Biochemist: How does a small protein hold a surface where greasy side chains sit among loops with exposed backbone? It has to cover the former without stranding the polar groups of the latter. Our target is an outer membrane lipoprotein from Rhodobacterales, or possibly one domain of it, and the design is a 77-residue minibinder.

The target sequence is MAAYLMAAVLGALVPGPSDEQPDGGAVQVLFLAGPIHYDILLPATAQTREALGFAEPAGVPITHPAVEWVLVGWGAERFYTTTGTYLDVNAGAIWRGVTGDRAVLRLDVLGALPQDHGLSGIVLSSAEYSALVARIAAESDTSAALDHPGFTETDAFFAARGPFHLFRTCNVWVGEVLRASGARFGAWTPTPYSVRLSLWWHQG

The starting binder is MIDKRLKKALTNVVRQGFPSVVEGPDGKLYQVELVDEDDDYYYFDVYKLEDPSGDPIRIRARKSGEDLENSEVEELN

Predicted starting complex, target first:
């Protein structure tokens, strides 16, 4: 436990590999910090709607004109299928998270946020944002939604790439896609705190 | 307006600390936001996604932990 937590601090501070992108433009991306993981909020631009358009047939109303944000989550399949909300965690879901599980991508929508929402974020260039959205869209193995009840009436789940486990959590995945965009970010961020630390250190 | 879908959305808003979208019985999308809280109740605004400047429906739910699906929920307008 202590070695894992110390490695998470070092992983948040040590920059991971990322490709530089051309400067230009400014696109705000926000993060929704949960008790055990981070989700990503993408602005619902025409580019975002096009790239994630496969979500519409699955019941995610991504093209609704009043939608302002697309919520992106990534995590363990069993965690999502055995809990009614992501705070309803059971011992089986925790055990699968430690030893390995299949990953799923969760997509949902939101409207306007309060002006003083207080969420953490990152500003990306237009090129960085294009790379981020493309990487997230590529996360889905298929465009067909999984048959899960969902947390809301507007979300859907898709099979995702690679395993979820103790060393590759949803928080690590957030770092993976940020670095794939070209953003500077920590090499390994397995916990919500390590994501917060990495954002502060590299993007603050 | 108060149905099981709304109660699930209220639970999600409390648990995640963040607004949630829900489909109303009319088939239209609404956003639910936690706007206030006291010792006994959570207070929410519910407004149409397509008309965020319209008058919200104000709702309160009696606290009984974070699961509000079986809580007393009432419209306050």
């Amino acid at each position: 436990m202590a070695a894992y937590l110390m490695a998470a601090v070092l992983g948040a501070l040590v920059p991971g590999p990322s490709d530089e992108q051309p400067d230009g433009g400014a696109v705000q991306v926000l993060f929704l910090a949960g008790p055990i993981h981070y989700d990503i909020l993408l602005p619902a631009t025409a580019q975002t709607r096009e790239a994630l358009g496969f979500a519409e047939p699955a019941g995610v109303p991504i093209t609704h004109p009043a939608v302002e944000w697309v919520l992106v989550g990534w995590g363990a399949e069993r965690f999502y299928t055995t809990t009614g909300t992501y705070l309803d965690v059971n011992a089986g879901a925790i055990w699968r998270g430690v030893t390995g599980d299949r990953a799923v991508l969760r997509l949902d929508v939101l409207g306007a946020l309060p002006q003083d929402h207080g969420l953490s974020g990152i500003v990306l260039s237009s090129a960085e944002y294009s790379a981020l959205v493309a990487r997230i869209a590529a996360e889905s193995d298929t465009s067909a939604a999984l048959d899960h009840p969902g947390f809301t009436e507007t979300d859907a789940f898709f099979a995702a790439r690679g395993p979820f486990h103790l060393f590759r959590t949803c928080n690590v995945w957030v770092g993976e896609v940020l670095r794939a965009s070209g953003a500077r970010f920590g090499a390994w961020t397995p916990t919500p705190y390590s994501v917060r630390l990495s954002l502060w250190w590299h993007q603050g | 307006m108060i149905d099981k879908r709304l109660k699930k959305a209220l639970t999600n808003v409390v648990r995640q600390g963040f607004p949630s979208v829900v489909e109303g019985p009319d088939g239209k999308l609404y956003q639910v936001e936690l706007v206030d809280e006291d010792d006994d109740y959570y207070y929410f605004d519910v407004y149409k996604l397509e008309d965020p400047s319209g008058d919200p429906i104000r709702i309160r739910a009696r606290k009984s932990g974070e699961d509000l699906e079986n809580s007393e929920v009432e419209e306050l307008n």

Structural biologist: Every structure and binding outcome here is computed, not measured. Each trial modifies the template, meaning the best design so far, and is judged against it.

Biochemist: True or false: L29D with E66Q strengthens binding.

Structural biologist: False; predicted binding gets much weaker. Leu29, on the binder's second strand, rests against the target's Pro61 and His64, while the binder's loop residue Glu66 only grazes the target's Leu87. The variant has no reliable pose. Putting a carboxylate where leucine covers a proline ring seems the likelier cost.

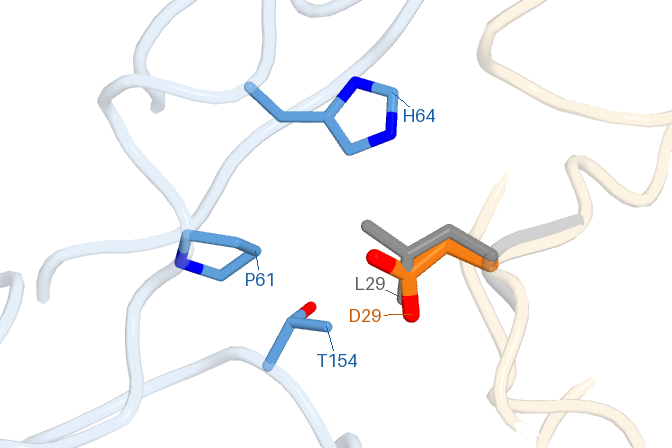
L29D overlaid on the template's pose near target Pro61 and His64, with old side chains gray, new ones orange and target residues blue. Only one of the repeated predictions is pictured each time, with dashes for its possible hydrogen bonds; the text follows the consensus of the predictions, so the two can differ.

Biochemist: Briefly, what do F18Y and L29N do to binding?

Structural biologist: They are predicted to impair it badly, and the binder finds no convincing position. Its Phe18 sits in a loop against target Leu32, Leu41 and Leu110. Tyrosine brings a hydroxyl to those leucines, and asparagine makes position 29 polar again. Either could hurt.

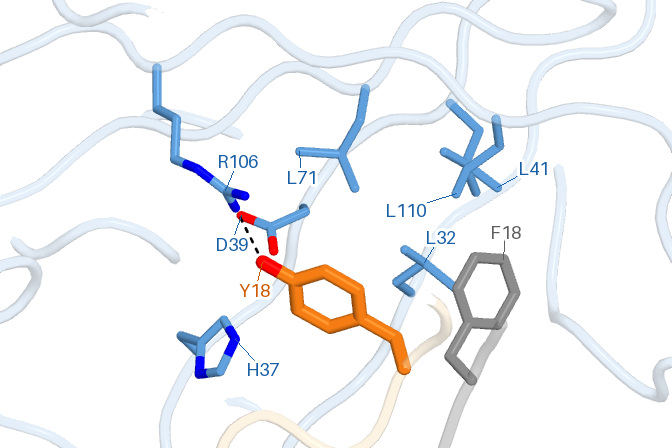
F18Y with target Leu32, Leu41 and Leu110.

Biochemist: Do K8E, Q31R and L49F reduce the binder's hold?

Structural biologist: Yes, the modelled hold is reduced, with no dependable pose. In the template, Lys8 on the first helix hydrogen-bonds to the backbone of target Gly150 and lies against Phe151. Gln31, on the second strand, bonds to the backbone of target Gly111 and Ala112. The binder's loop residue Leu49 covers target Ala66 and Gly111. Reversing a charge and enlarging the other side chains could disturb any of these.

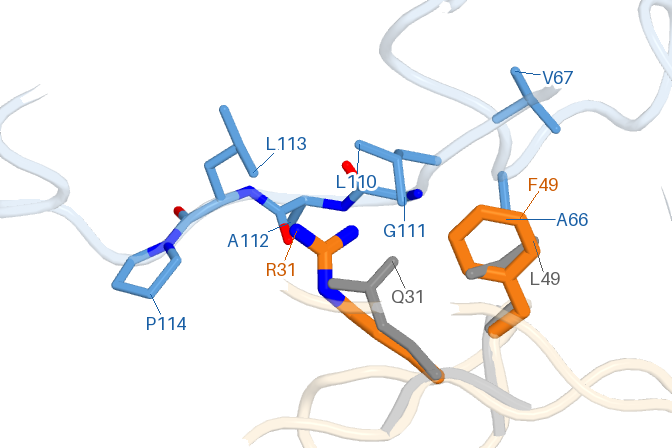
Q31R and L49F overlaid on the template's pose near target Ala66, Gly111 and Ala112.

Biochemist: Give a verdict on V21Y with E66Q: tighter, looser or the same?

Structural biologist: Looser, by prediction. Val21, on the binder's first strand, touches target Leu110, and a large phenol may not fit there. The variant's placement is too uncertain to check, and E66Q could contribute.

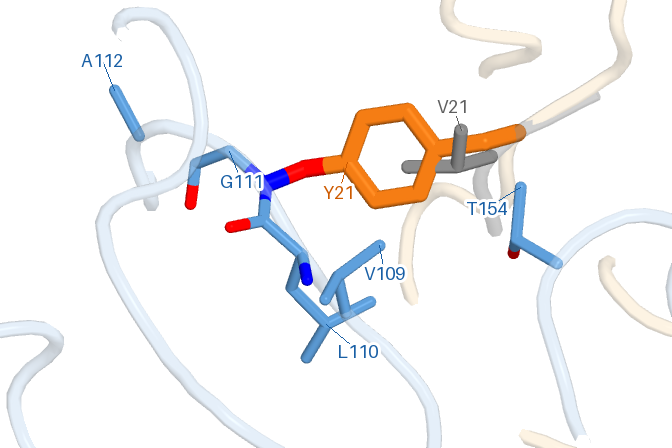
V21Y with target Val109, Leu110 and Thr154.

Biochemist: Suppose I introduce R15E and E33D. What happens?

Structural biologist: Predicted binding stays about where it is. The binder's helical Arg15 only brushes target Thr85, and glutamate makes no lasting contact. Its strand residue Glu33 skims target Ala112 and Pro114, and aspartate still skims Pro114. Both look peripheral, so we keep the template.

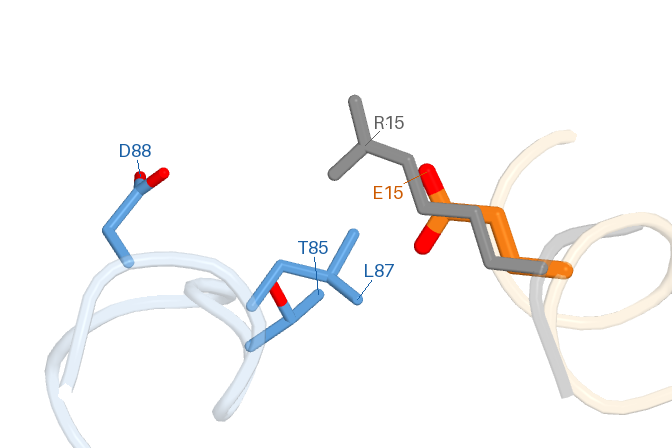
R15E with target Thr85, Leu87 and Asp88.

Biochemist: Could R15A, Q31M and L49F weaken the interaction?

Structural biologist: Yes, they likely weaken it, and the model cannot settle on a pose. Methionine lacks the amide that Gln31 offers the target's backbone, and phenylalanine may crowd the place of Leu49. I suspect those more than the loss of the binder's lightly engaged Arg15.

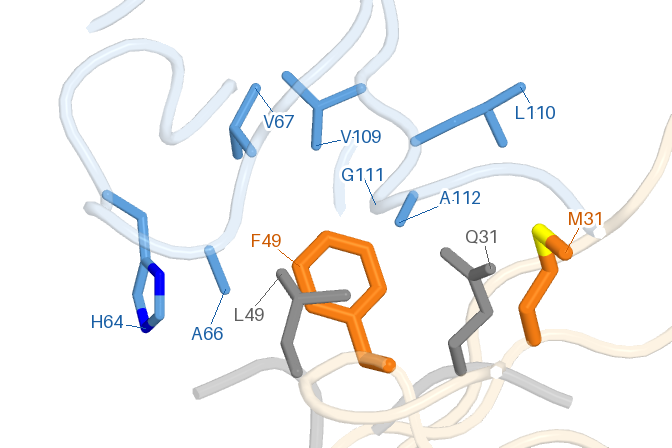
L49F and Q31M with target Ala66, Val67, Gly111 and Ala112.

Biochemist: True or false: R5Y, F18A and E33Q strengthen binding.

Structural biologist: False; predicted binding is essentially unchanged. The binder's helical Arg5 lies against target Glu153, which tyrosine hardly reaches. Ala18 keeps target Leu32 but gives up Leu41 and Leu110. Meanwhile Gln33 settles against target Pro114, and the binder's Glu23 gains a backbone hydrogen bond with Glu153. Those gains may offset the losses. The template stays.

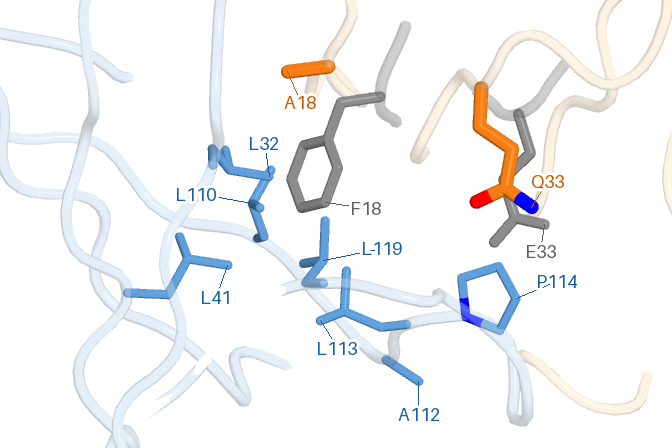
F18A and E33Q with target Leu32, Leu110 and Pro114.

Biochemist: And N12S with F18D, in brief?

Structural biologist: No real effect is predicted, so neither is kept. The binder's helical Asn12 hydrogen-bonds to the backbone of target Phe151, whereas serine only grazes Phe151 and Thr152. Asp18 still meets target Leu32 but sits near the like charge of Asp39. The binder's Gln16 gains contact with Phe151, though that hardly explains such tolerance. The ring at 18 seems dispensable in this template.

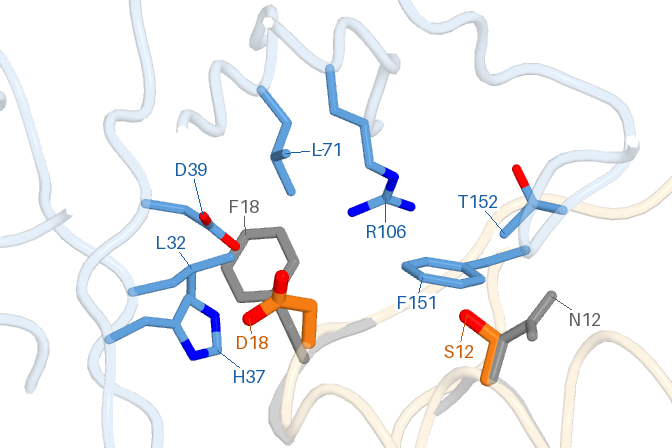
F18D and N12S, with the old binder overlaid on the new pose, near target Leu32, Asp39 and Phe151.

Biochemist: Do N12T, Q31G and L49P loosen the hold?

Structural biologist: Yes, the predicted hold is greatly reduced, and no trustworthy pose emerges. Glycine removes the Gln31 side chain that bonds to the target, while proline trades the reach of Leu49 for a constrained backbone. Threonine is also a poor helix former, so the blame cannot be divided.

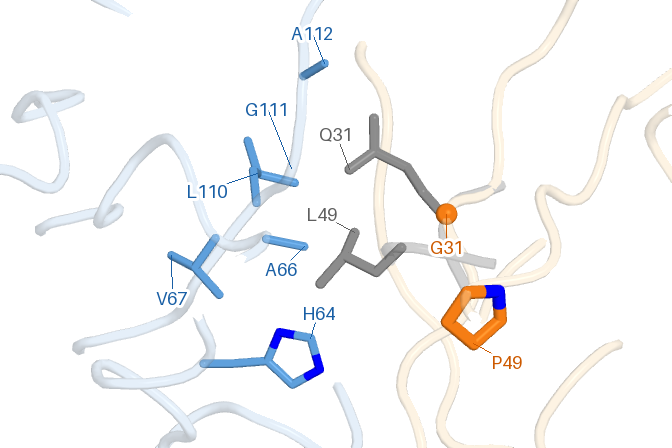
L49P and Q31G overlaid on the template's pose near target Ala66, Gly111 and Ala112.

Biochemist: Tighter, looser or the same with Q16A, L49P and E50M?

Structural biologist: Much looser in the prediction, with the docking unresolved. In the template, Gln16 has no persistent target contact, and loop residue Glu50 merely brushes target His64 and Ala66. That makes the binder's Leu49 the main suspect, this time with its Gln31 intact.

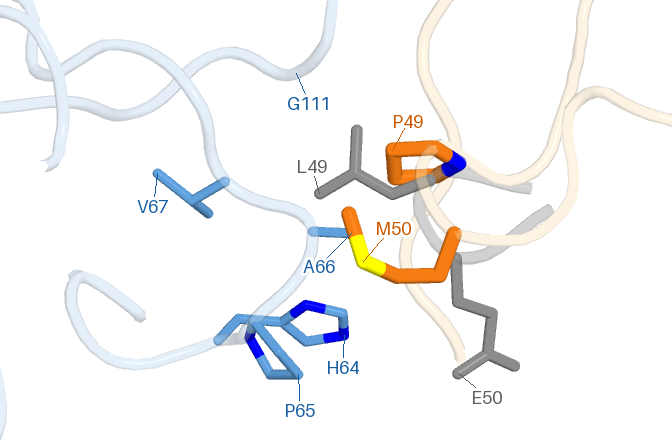
E50M and L49P overlaid on the template's pose near target His64, Ala66 and Gly111.

Biochemist: What happens if I introduce E23R and E66D?

Structural biologist: Predicted binding increases, and this becomes the template. Glu23, on the binder's first strand, sits just within reach of target Glu153. Arginine lightly touches that residue along with Gly59, Pro61 and Thr154. Replacing a like charge with an opposite one plausibly helps. The binder's Asp66 has no stable target contact, but its share is not isolated.

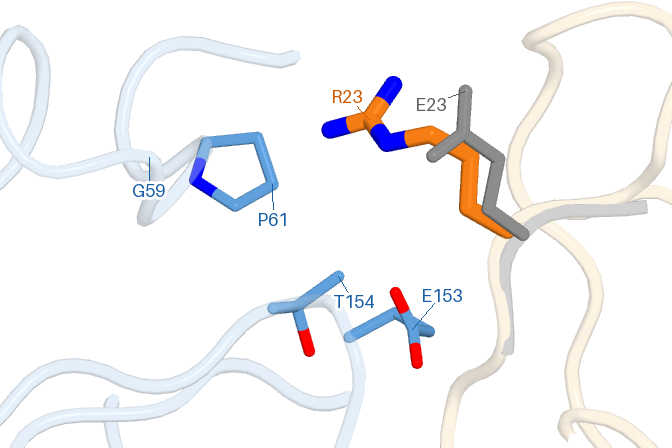
E23R with target Gly59, Pro61, Glu153 and Thr154.

Biochemist: Could K8R, S20A and V21A weaken the interaction?

Structural biologist: Yes, it is expected to weaken. Lys8 in this template bonds to the backbone of target Gly150 and Phe151, while arginine only skims Pro149 and Gly150. Ala21 loses valine's packing on target Leu110, and Ala20 loses serine's faint contacts with Leu110 and Thr152. The binder's Leu49 also slips off target Ala66, suggesting a generally slacker fit.

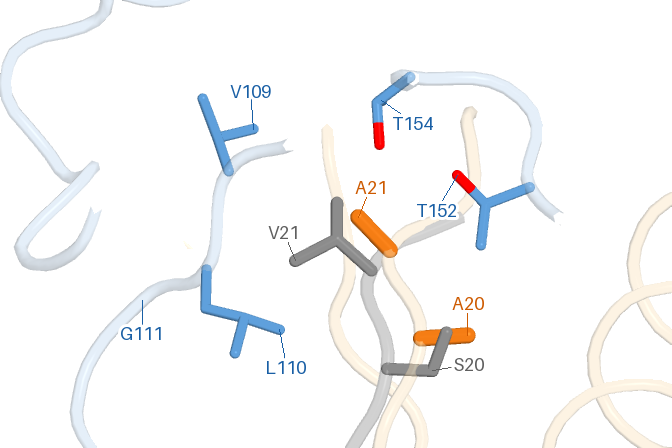
V21A and S20A with target Val109, Leu110 and Thr152.

Biochemist: True or false: R5N, K8L and Q31N strengthen binding.

Structural biologist: False; computed binding falls sharply, leaving no credible pose. The template's Arg5 now forms a salt bridge with target Glu153, which asparagine cannot do. Leucine lacks the hydrogen-bonding amine of Lys8. Asn31 keeps an amide but is one carbon shorter, perhaps too short to reach the target's backbone.

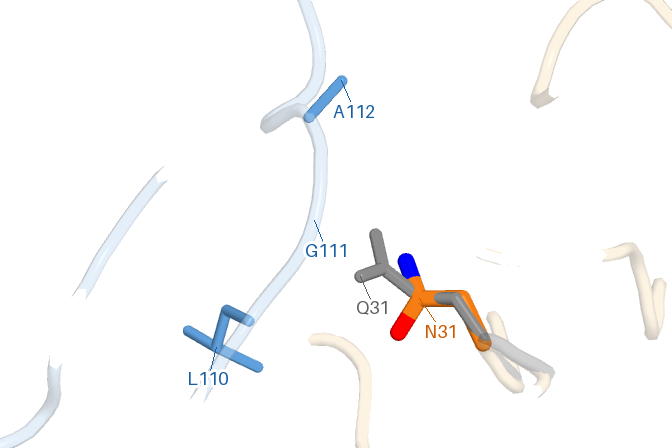
Q31N overlaid on the template's pose near target Leu110, Gly111 and Ala112.

Biochemist: Briefly, F18M with V21T?

Structural biologist: They impair predicted binding. The template's Phe18 touches target Leu32, Leu41, Leu110, Leu113 and Leu119, of which methionine keeps only Leu32 and Leu119. Thr21 stays on Leu110 and adds hydrogen bonds to target Thr154 and the Val109 backbone. Those may not repay the cost of taking a hydroxyl out of water. Lost packing could matter too, although the earlier template tolerated smaller residues at 18.

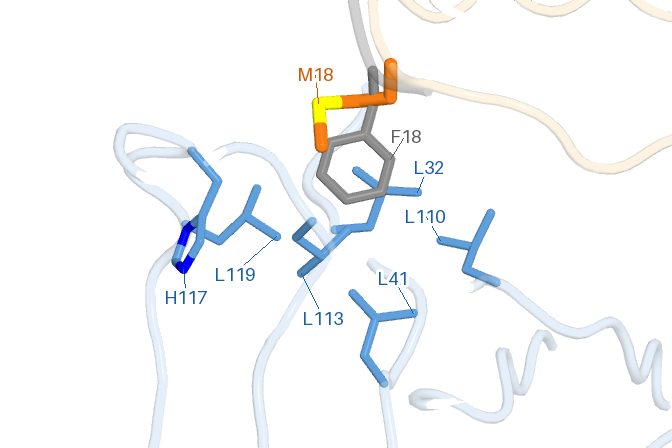
F18M with target Leu32, Leu41, Leu110, Leu113 and Leu119.

Biochemist: Is the hold reduced by K8R with L29I?

Structural biologist: Yes, according to the model. Arg8 keeps the bond to target Gly150 but loses both the bond and the packing at Phe151. Ile29 keeps target Pro61 but loses His64. The binder's Val21 gains target Thr154, apparently without compensating. Conserving charge or greasiness may not suffice when the shape changes.

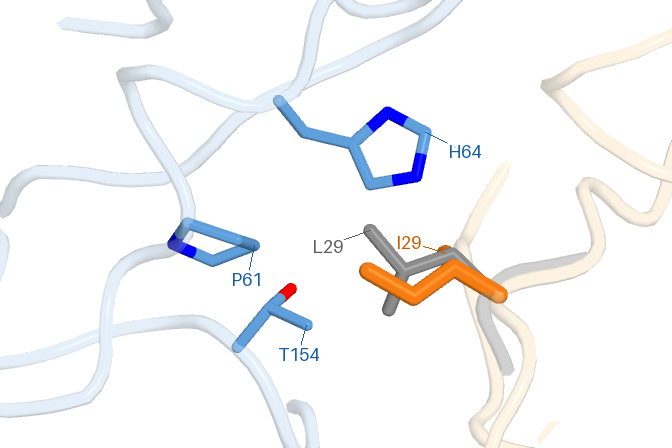
L29I with target Pro61, His64 and Thr154.

Biochemist: Your verdict on N12H, P19L and Y47R?

Structural biologist: Much tighter, as predicted, and all three enter the template. His12 trades asparagine's hydrogen bond for packing against target Phe151 and Thr152. On the binder's first strand, Pro19 only brushes target Leu110 and Pro114, whereas leucine lies against Leu113 and Pro114. The binder's Lys8 also gains target Thr152, and its Phe18 gains His117. Position 47, on the third strand, has no sustained target contact before or after. Broader packing probably explains the gain, but no single replacement can claim it.

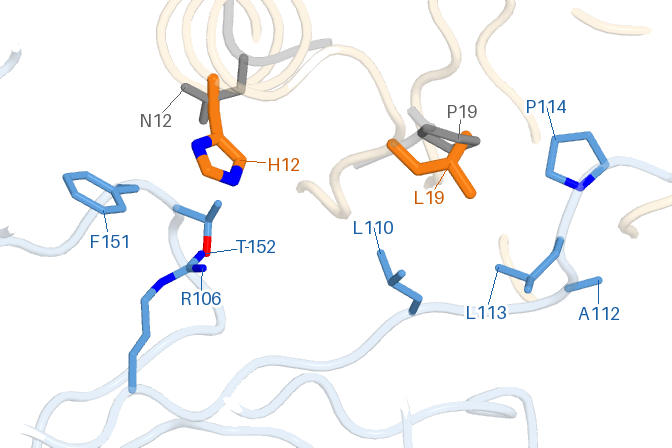
N12H and P19L with target Leu113, Pro114, Phe151 and Thr152.

Biochemist: Say I introduce R15Y, L19I and L49A. What follows?

Structural biologist: Predicted binding decreases greatly. The template's Arg15 rests on target Thr83, while tyrosine moves to Tyr86 and Leu87, and the binder's Gln16 also meets Tyr86. Ile19 keeps target Leu113 but swaps Pro114 for Leu110. Ala49 hardly touches target Ala66, where leucine covers Ala66, Val67 and Gly111. The binder's Lys8 loses target Thr152, and its Phe18 loses Leu110 and Leu113. The new contacts seem a poor exchange for the central packing.

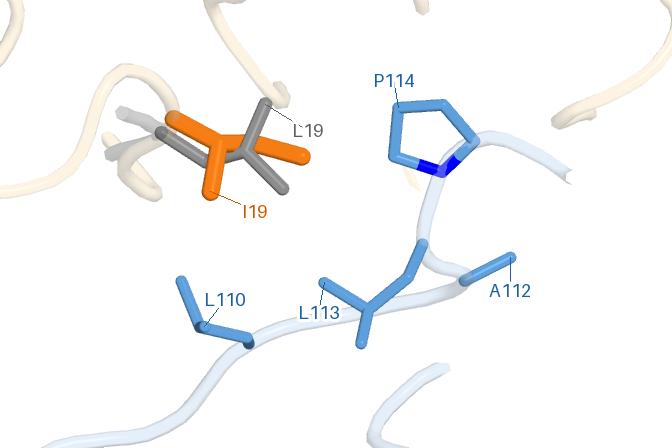
L19I with target Leu110, Leu113 and Pro114.

Biochemist: Could R15Q, E33D and L49R weaken the interaction?

Structural biologist: Yes, the prediction is far weaker, with no well-defined pose. Gln15 may give up the contact with target Thr83. The binder's Glu33 only skims target Pro114, and E33D was tolerated in an earlier combination. My chief suspect is Arg49, which brings a long, charged side chain to the target's nonpolar Ala66 and Val67.

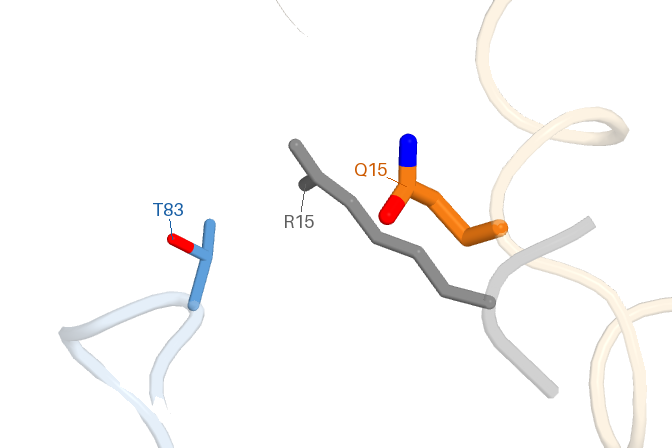
R15Q overlaid on the template's pose near target Thr83.

Biochemist: Which design is best overall?

Structural biologist: The one carrying E23R, E66D, N12H, P19L and Y47R. It is predicted to bind far better than the start, with a confidently modelled interface.

Its sequence is MIDKRLKKALTHVVRQGFLSVVRGPDGKLYQVELVDEDDDYYYFDVRKLEDPSGDPIRIRARKSGDDLENSEVEELN

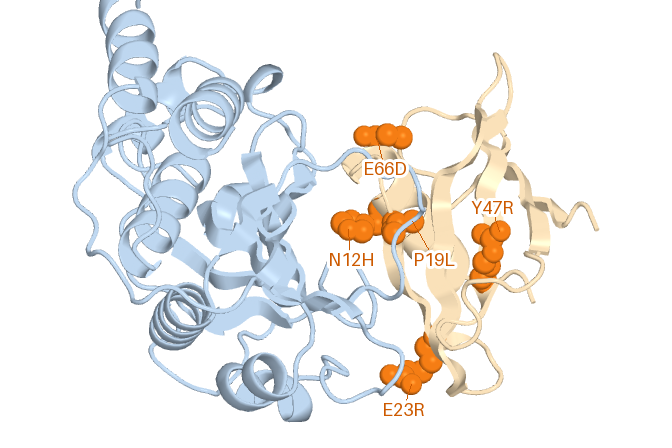
The whole final complex, with the target pale blue, the binder pale orange and side chains that differ from the start as orange spheres.

Biochemist: So what does this target want from a binder?

Structural biologist: The predictions favor close nonpolar packing alongside polar groups that reach the target's backbone. That means binder Leu49 over target Ala66, Val67 and Gly111, binder Leu29 against Pro61 and His64, and binder Val21 on Leu110. For hydrogen bonds, they favor binder Gln31 at target Gly111 and Ala112, and binder Lys8 at Pro149 and Gly150. Every variant altering one of these positions fares worse, though always with other replacements present.

They also favor the combination of binder His12 against target Phe151 and Thr152 with binder Leu19 against Leu113 and Pro114. Positive side chains at binder positions 5 and 23 seem to suit the region around target Glu153. Binder Phe18 fills the leucine-rich patch, though the starting design manages without it, and position 33 looks forgiving.

The predictions argue against polar residues at binder position 29, a shorter or amide-free residue at 31, and bulk, charge, proline or truncation at 49. Even mild swaps such as K8R and L29I lose contacts, so match reach and shape as well as chemistry.